Interviewer: The target is the addiction module toxin RelE, from unclassified Acidobacteriota.

Target sequence: MSWTVSYTETAAKAIRKLDPQVKARVRAAIDALREDPHRGKSLQLTLKGLYSWRTGDWRILYRIEAQKIQILVITVGHRREVYDRIRELLK

Starting minibinder sequence: GEENENEDEGLPRPEREKNTALDEFMALVALGERPIPRSVILRFWIALQAGDYRRASRILNDWAAQ

Predicted complex (target, then binder):
């Protein structure tokens, strides 16, 4: 009925650093995903079961592990962080 | 009214496509299982700067599917 939620170290750290208002929205979104994790957008990457849930510029990226009835939150981030990350990786 | 393909209701199509490409990049980096080659990242960046968000997504997905 309700899915369990696990967090990578990256996801846990990202959530801990969020502004309190954003953190509350992210936690509420994760709680909602526990009832129906397929409501997020499925990504087309090589790893099947990857999904995105967005609220404004923030996104929750997660994996559905159906055999474990588990949601693994991969990361949470602001879209602006992608540009910062690209700059780092191109150095 | 028309529906968005994601939870960003009311966003114009180019913005939705941009969000998709950004989410895909973020997911690949966060998983970290297979480093994205610098050449792929550069092509992705160039497509983003040109506003060609479908191409940006295609670059990532073509590489990821290898």
């Amino acid at each position: 009925m309700s899915w369990t939620v696990s967090y990578t170290e990256t996801a846990a750290k990202a959530i801990r650093k969020l502004d309190p208002q954003v953190k509350a929205r992210v936690r509420a979104a994760i709680d909602a995903l526990r009832e129906d994790p397929h409501r997020g957008k499925s990504l087309q990457l090589t790893l099947k079961g990857l999904y995105s849930w967005r609220t404004g510029d923030w996104r929750i990226l997660y994996r559905i592990e159906a055999q474990k009835i588990q949601i693994l939150v991969i990361t949470v981030g602001h879209r602006r962080e992608v540009y910062d990350r690209i700059r780092e990786l191109l150095k | 009214g028309e529906e968005n393909e994601n939870e960003d209701e009311g966003l114009p199509r180019p913005e939705r496509e941009k969000n998709t490409a950004l989410d895909e990049f973020m997911a690949l980096v966060a998983l970290g299982e297979r480093p994205i080659p610098r050449s792929v990242i550069l092509r992705f960046w160039i497509a983003l700067q040109a506003g060609d968000y479908r191409r940006a997504s295609r670059i990532l997905n073509d590489w990821a599917a290898q």

Designer: The structures here are computed, so every effect on binding is a prediction and not a measurement.

Interviewer: Up, down, or flat: how does Glu7Asp in the binder affect predicted binding?

Designer: Flat. The loop glutamate only grazes the target's Arg54, and aspartate, with the same charge on a shorter side chain, does likewise. The starting design remains the incumbent, the one each mutant is built on and compared with.

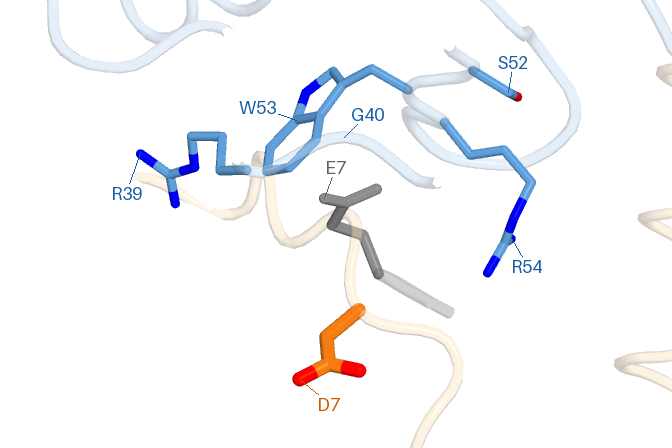
Glu7Asp near target Trp53 and Arg54, with the old side chain gray, the new one orange and target residues blue. Each close-up shows one of several predicted models, with close polar atoms joined by dashes; the text goes by what most predictions agree on, which may be fewer bonds.

Interviewer: Say Ala27Tyr goes into the binder. Gain, loss, or no real change?

Designer: A predicted loss. In helix 1, alanine lightly touches target Leu43, Leu45 and Leu61. Tyrosine presses against target Leu43, Leu47, Ser52, Arg59 and Leu61, but binder Asp23 loses its hydrogen bond to Ser52 and its packing with Ser52 and Leu61. The ring seems to gain its contacts at a neighbor's expense, and alanine stays.

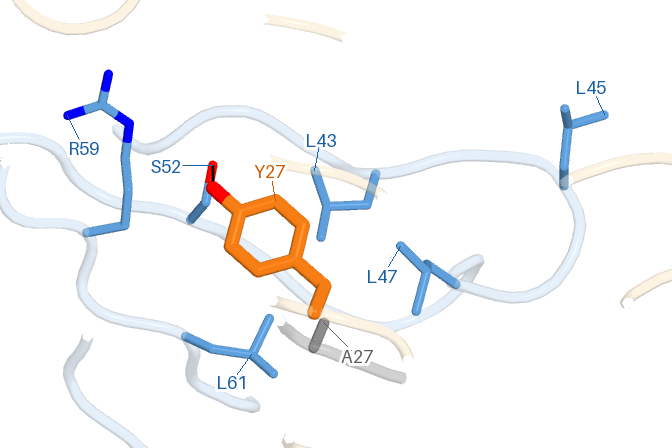
Ala27Tyr among target Leu43, Leu47, Ser52, Arg59 and Leu61.

Interviewer: Is the interaction likely to be reinforced by Asp8Glu with Glu24Pro?

Designer: No, likely undermined severely. In the incumbent, loop residue Asp8 forms a salt bridge with target Arg54, and Glu24 rests against target Leu45. The mutant cannot be placed reliably on the target and is dropped. Proline lacks the backbone hydrogen that a helix uses for bonding, so it may disrupt helix 1, though the two mutations are not separated.

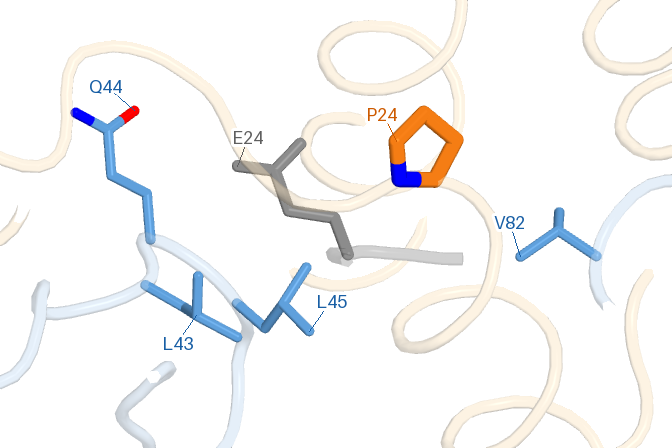
Glu24Pro overlaid on the incumbent's pose, with target Leu43, Gln44 and Leu45.

Interviewer: Does Leu28Ala with Arg38Tyr send predicted binding up, down, or leave it flat?

Designer: Far down. Leu28 in helix 1 lies against target Leu45, while Arg38 in helix 2 leans on target Leu90 and hydrogen-bonds to its backbone. With both replaced, no dependable binding arrangement emerges. Alanine offers less nonpolar surface and tyrosine lacks arginine's flexible reach, so either could be responsible. Neither is kept.

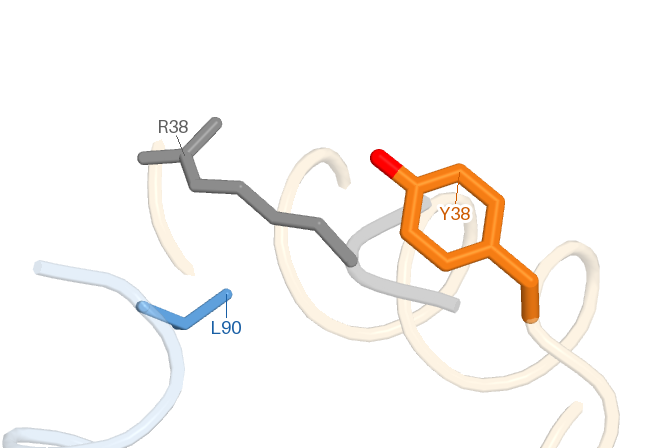
Arg38Tyr overlaid on the incumbent's pose, beside target Leu90.

Interviewer: Suppose the binder carries Met26Gln. Gain, loss, or no real change?

Designer: No real change is predicted. From helix 1, methionine contacts target Arg59, Leu61, Thr75, Gly77 and Val82. Glutamine retains Leu61, Thr75 and Val82, suggesting that a polar side chain of similar length fills enough of the space. The incumbent keeps methionine.

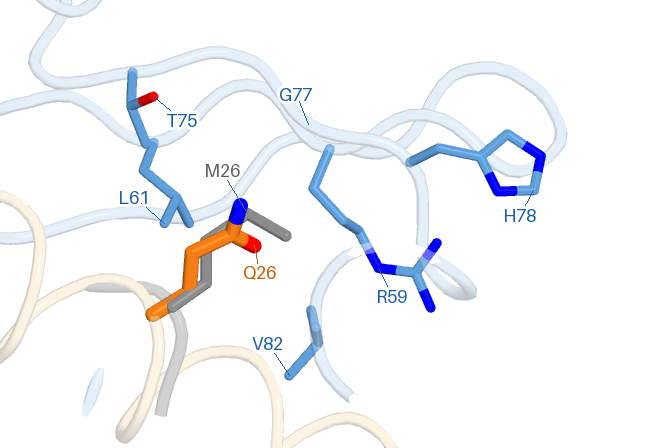
Met26Gln among target Arg59, Leu61, Thr75, Gly77 and Val82.

Interviewer: Is Lys18Phe likely to strengthen the interaction?

Designer: No, it is likely left as is. This helix 1 lysine hydrogen-bonds to target Tyr83 but puts a positive charge near target Arg79. Phenylalanine lies against both, removing the repulsion along with the hydrogen bond. Those effects may cancel. Shifts elsewhere, including a salt bridge from binder Asp23 to target Lys41, bring no net benefit, and lysine stays.

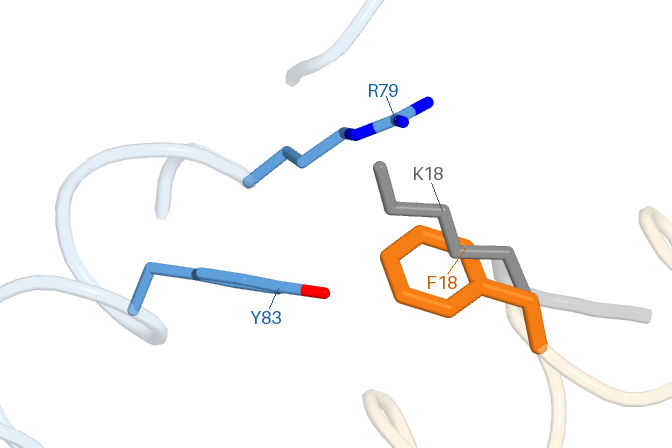
Lys18Phe beside target Arg79 and Tyr83.

Interviewer: Up, down, or flat for Glu7Ile together with Lys18Tyr?

Designer: Flat, by prediction. Isoleucine skims target Arg54 just as glutamate does. Tyrosine sits against target Arg79 and Tyr83 and preserves a hydrogen bond to Tyr83 without the repulsion. That looks attractive, and the contacts do not explain why it earns nothing. The incumbent is unchanged.

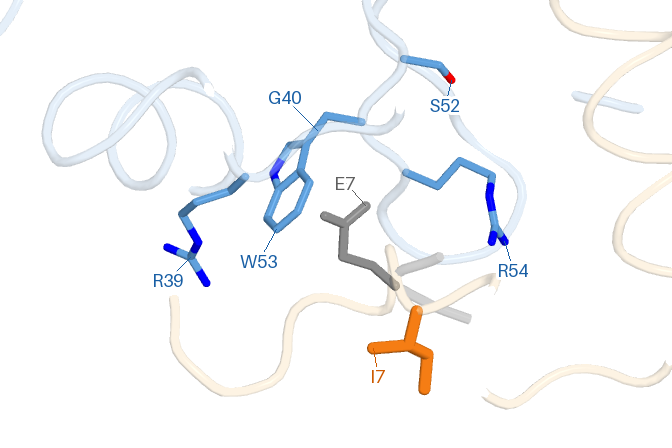
Glu7Ile near target Ser52, Trp53 and Arg54.

Interviewer: Say Asp8Asn is introduced. Gain, loss, or no real change?

Designer: No real change in modelled binding. The salt bridge to target Arg54 disappears, and neutral asparagine finds no lasting partner. Asp8 stays, but its bridge appears dispensable, which adds to the suspicion on proline in the Asp8Glu and Glu24Pro pair.

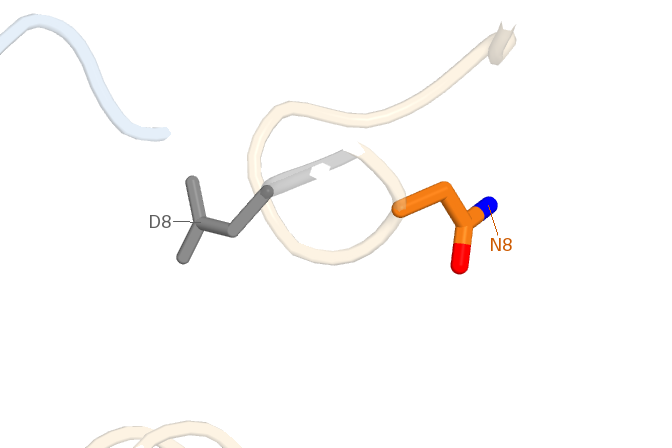
Asp8Asn, with the old binder overlaid on the new pose and no target residue near enough to draw.

Interviewer: Are Leu11Glu and Leu31Glu together likely to reinforce the interaction?

Designer: Yes, likely reinforced. Leu11 in the loop has no steady partner, whereas Glu11 forms a salt bridge with target Arg54. In helix 1, Leu31 contacts target Leu47 and Ile74; Glu31 keeps Ile74 and pairs with target Arg63. Both acids plausibly suit this arginine-rich surface, though neither can take the credit alone. This mutant becomes the incumbent.

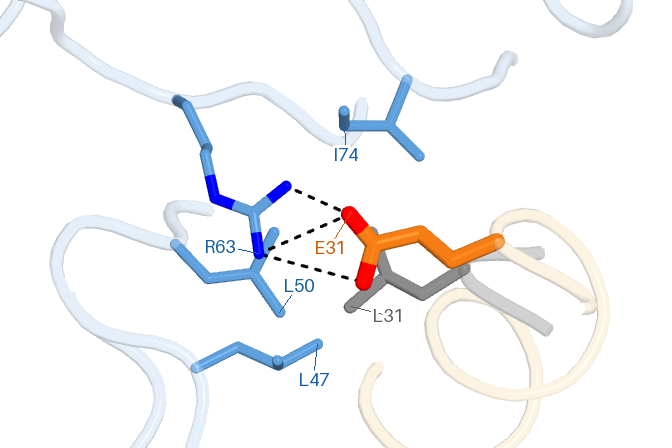
Leu31Glu among target Leu47, Leu50, Arg63 and Ile74.

Interviewer: On that background, is predicted binding up, down, or flat with Ala27Val?

Designer: Flat. Valine turns alanine's faint contacts with target Leu50 and Leu61 into closer packing, while binder Met26 loses target Thr75. It may be an even exchange, and alanine stays.

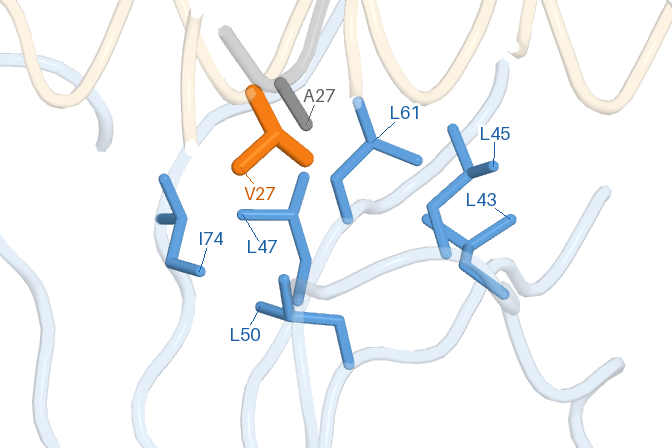
Ala27Val with target Leu45, Leu50, Leu61 and Ile74.

Interviewer: Suppose Ser57Tyr is added. Gain, loss, or no real change?

Designer: A predicted gain. The helix 3 serine makes no consistent contact, but tyrosine reaches target Leu45. Binder Glu24 gains a hydrogen bond to that leucine's backbone, and binder Leu28 and Glu31 settle against target Thr46, although binder Asp23 and Met26 give up some packing. The larger side chain probably helps enclose this target loop. Tyr57 joins the two glutamates in the incumbent.

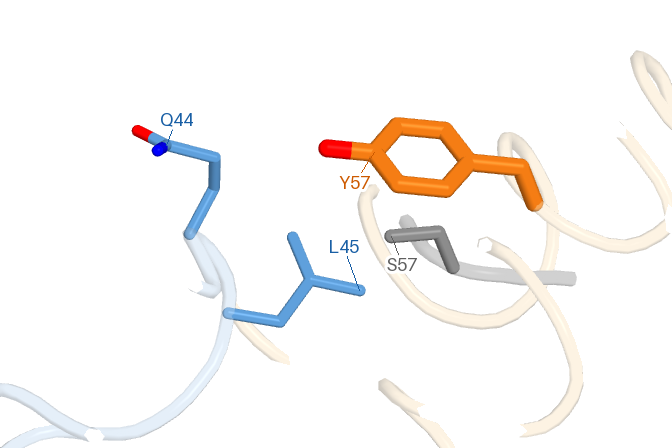
Ser57Tyr beside target Gln44 and Leu45.

Interviewer: Is the interaction likely to be reinforced by Ala27Met with Val29His?

Designer: No, likely undermined by a wide margin. Both original helix 1 residues touch the target only lightly. Methionine now presses into target Leu43, Leu50, Leu61 and Ile74, and histidine against Arg85 and Leu89. Meanwhile binder Asn19 loses target Arg54, and binder Glu24 loses target Leu43 and a hydrogen bond to the Gln44 backbone. Bulk at either position may unseat the helix, and the pair is discarded.

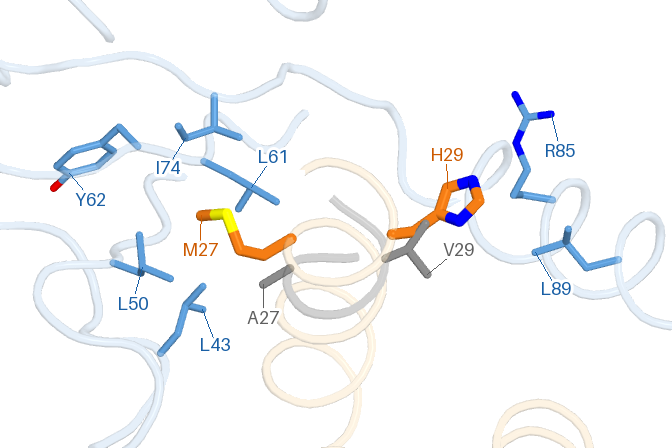
Ala27Met and Val29His with target Leu43, Leu50, Leu61, Ile74, Arg85 and Leu89.

Interviewer: Up, down, or flat: what do Glu7Thr and Asn19Lys do to predicted binding?

Designer: Sharply down. Threonine gives up only a glancing contact with target Lys41. Asn19 in helix 1 lies against target Arg54 and hydrogen-bonds to Arg59; lysine keeps the former, loses the latter and brings positive charge near target Arg79. Binder Glu11 also loses its bridge to Arg54, though binder Asp23 gains one. Given the earlier tolerance at position 7, lysine is the likelier cause, but it is not isolated. Neither mutation is kept.

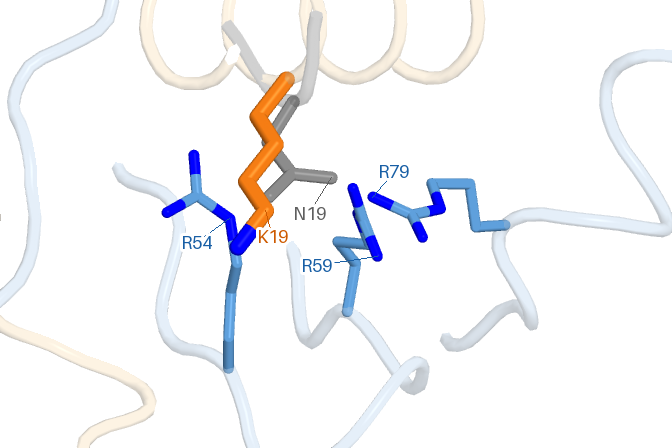
Asn19Lys among target Arg54, Arg59 and Arg79.

Interviewer: Say Ala27Val goes in with Tyr57 now present. Gain, loss, or no real change?

Designer: A predicted loss. Valine again fits against target Leu50 and Leu61. Some neighbors gain contacts, but binder Asn19, Met26 and Leu28 lose theirs with target Arg54, Val76 and Thr46, respectively. A previously neutral mutation now carries a cost, perhaps because this interface has less room to adjust. Alanine stays.

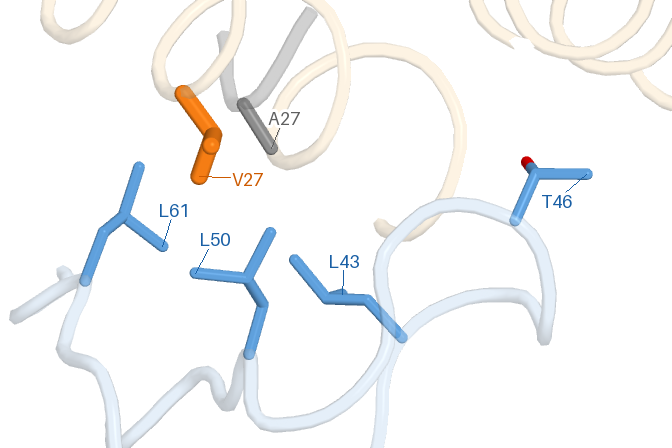
Ala27Val with target Leu43, Thr46, Leu50 and Leu61.

Interviewer: Is Trp45Thr with Tyr57Met likely to strengthen the interaction?

Designer: No, it is likely much weakened. Trp45 in helix 2 spans target Tyr83, Ile86, Arg87 and Leu90, while threonine reaches only Ile86. Binder Met26 and Leu42 lose contacts too. Methionine at 57 still meets target Leu45, so losing the broad tryptophan ring is the more plausible cause, though both mutations may contribute. The incumbent stands.

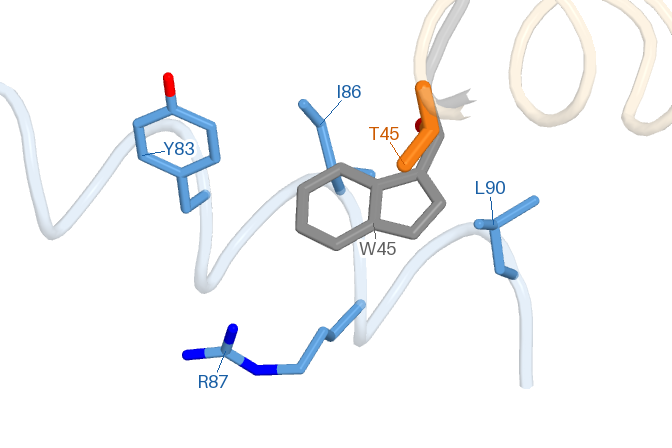
Trp45Thr facing target Tyr83, Ile86, Arg87 and Leu90.

Interviewer: Up, down, or flat for Val29Thr?

Designer: The prediction is flat. Valine brushes target Arg85 and Leu89, and similarly shaped threonine brushes only Leu89. Binder Glu31 trades target Thr46 for Ile74. This lightly engaged position seems to accept a small polar group without benefiting, so valine remains.

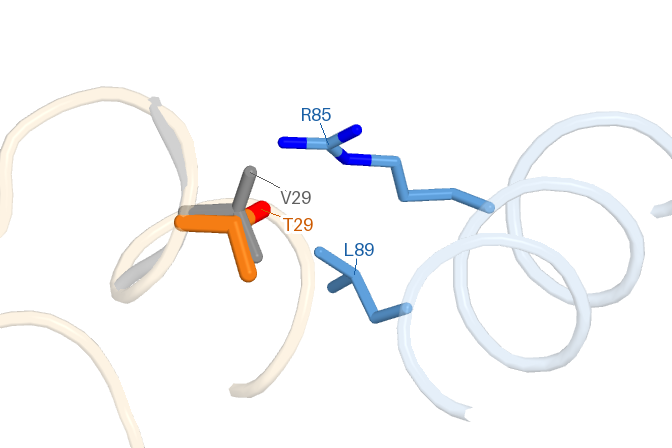
Val29Thr near target Arg85 and Leu89.

Interviewer: Suppose the binder takes Asp23Thr. Gain, loss, or no real change?

Designer: A large predicted loss. From helix 1, aspartate forms salt bridges with target Lys41 and Arg59 and a hydrogen bond with Ser52. With threonine, the binder has no trustworthy placement. A neutral, branched side chain cannot replace those bridges, which probably explains the result. Here a single mutation is responsible, and Asp23 is retained.

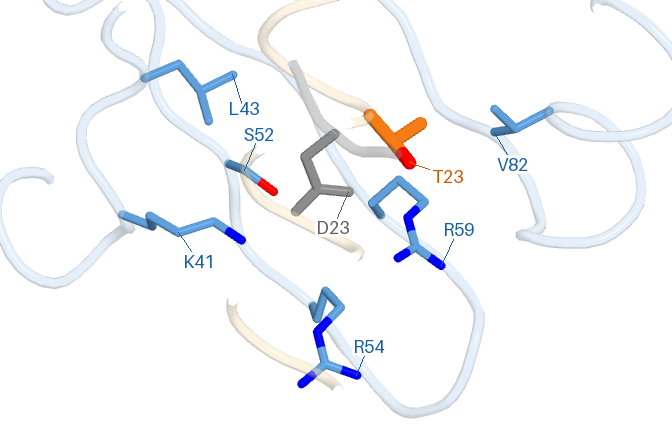
Asp23Thr overlaid on the incumbent's pose, with target Lys41, Ser52, Arg54 and Arg59.

Interviewer: Is Leu48Met likely to reinforce the interaction?

Designer: No, it is likely left as is. The helix 2 leucine grazes target Tyr83 and Ile86, and methionine only Tyr83. Among other shifts, binder Glu7 gains a salt bridge to target Arg54 while binder Leu22 loses target Val82. These apparently balance, and leucine stays.

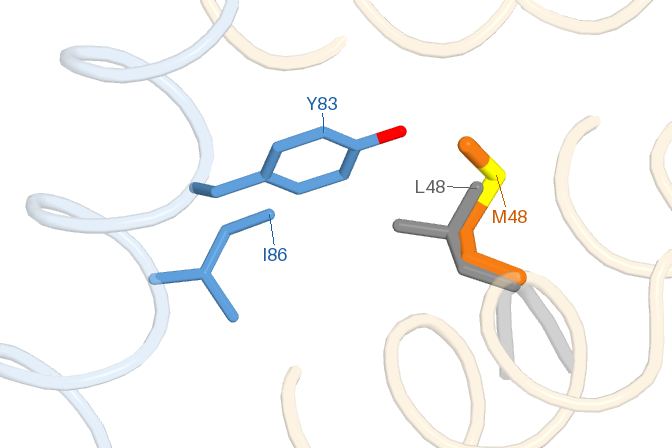
Leu48Met near target Tyr83 and Ile86.

Interviewer: Which design comes out best overall?

Designer: The one carrying Leu11Glu, Leu31Glu and Ser57Tyr. It is predicted to bind far better than the starting design, with a confidently modelled interface.

Its sequence: GEENENEDEGEPRPEREKNTALDEFMALVAEGERPIPRSVILRFWIALQAGDYRRAYRILNDWAAQ

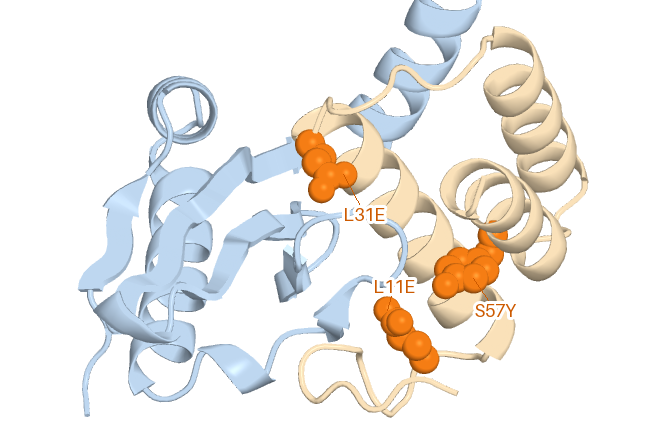
The whole final complex, with the target pale blue, the binder pale orange and the side chains of Leu11Glu, Leu31Glu and Ser57Tyr as orange spheres.

Interviewer: What does this target want from a binder?

Designer: The predictions favor acidic and neutral polar side chains facing its basic surface. The clearest case is binder Asp23, against target Lys41, Ser52 and Arg59, with binder Asn19 also bonding to Arg59. Glutamates at binder positions 11 and 31 are favored as a pair. In the final model, Glu11 bridges to target Arg54, while Glu31 bonds to the backbone of target Leu47 and Lys48 in place of its earlier Arg63 bridge.

They also favor covering its nonpolar patches. Binder Tyr57 joins Glu24 and Leu28 around target Leu45. Along the target helix from Val82 to Leu90, the binder presents Leu22, Phe25, Ile41, Leu42, Phe44 and the broad ring of Trp45, with Arg38 bonding to the backbone at the end.

Interviewer: And what should a binder avoid?

Designer: The predictions favor keeping position 27 small, since no mutant with a larger residue there beats alanine, despite added contacts. They argue against removing the acid at 23. On the less certain evidence of paired mutations, they also discourage proline at 24, positive charge at 19, a small residue at 45, and replacing Leu28 and Arg38 together.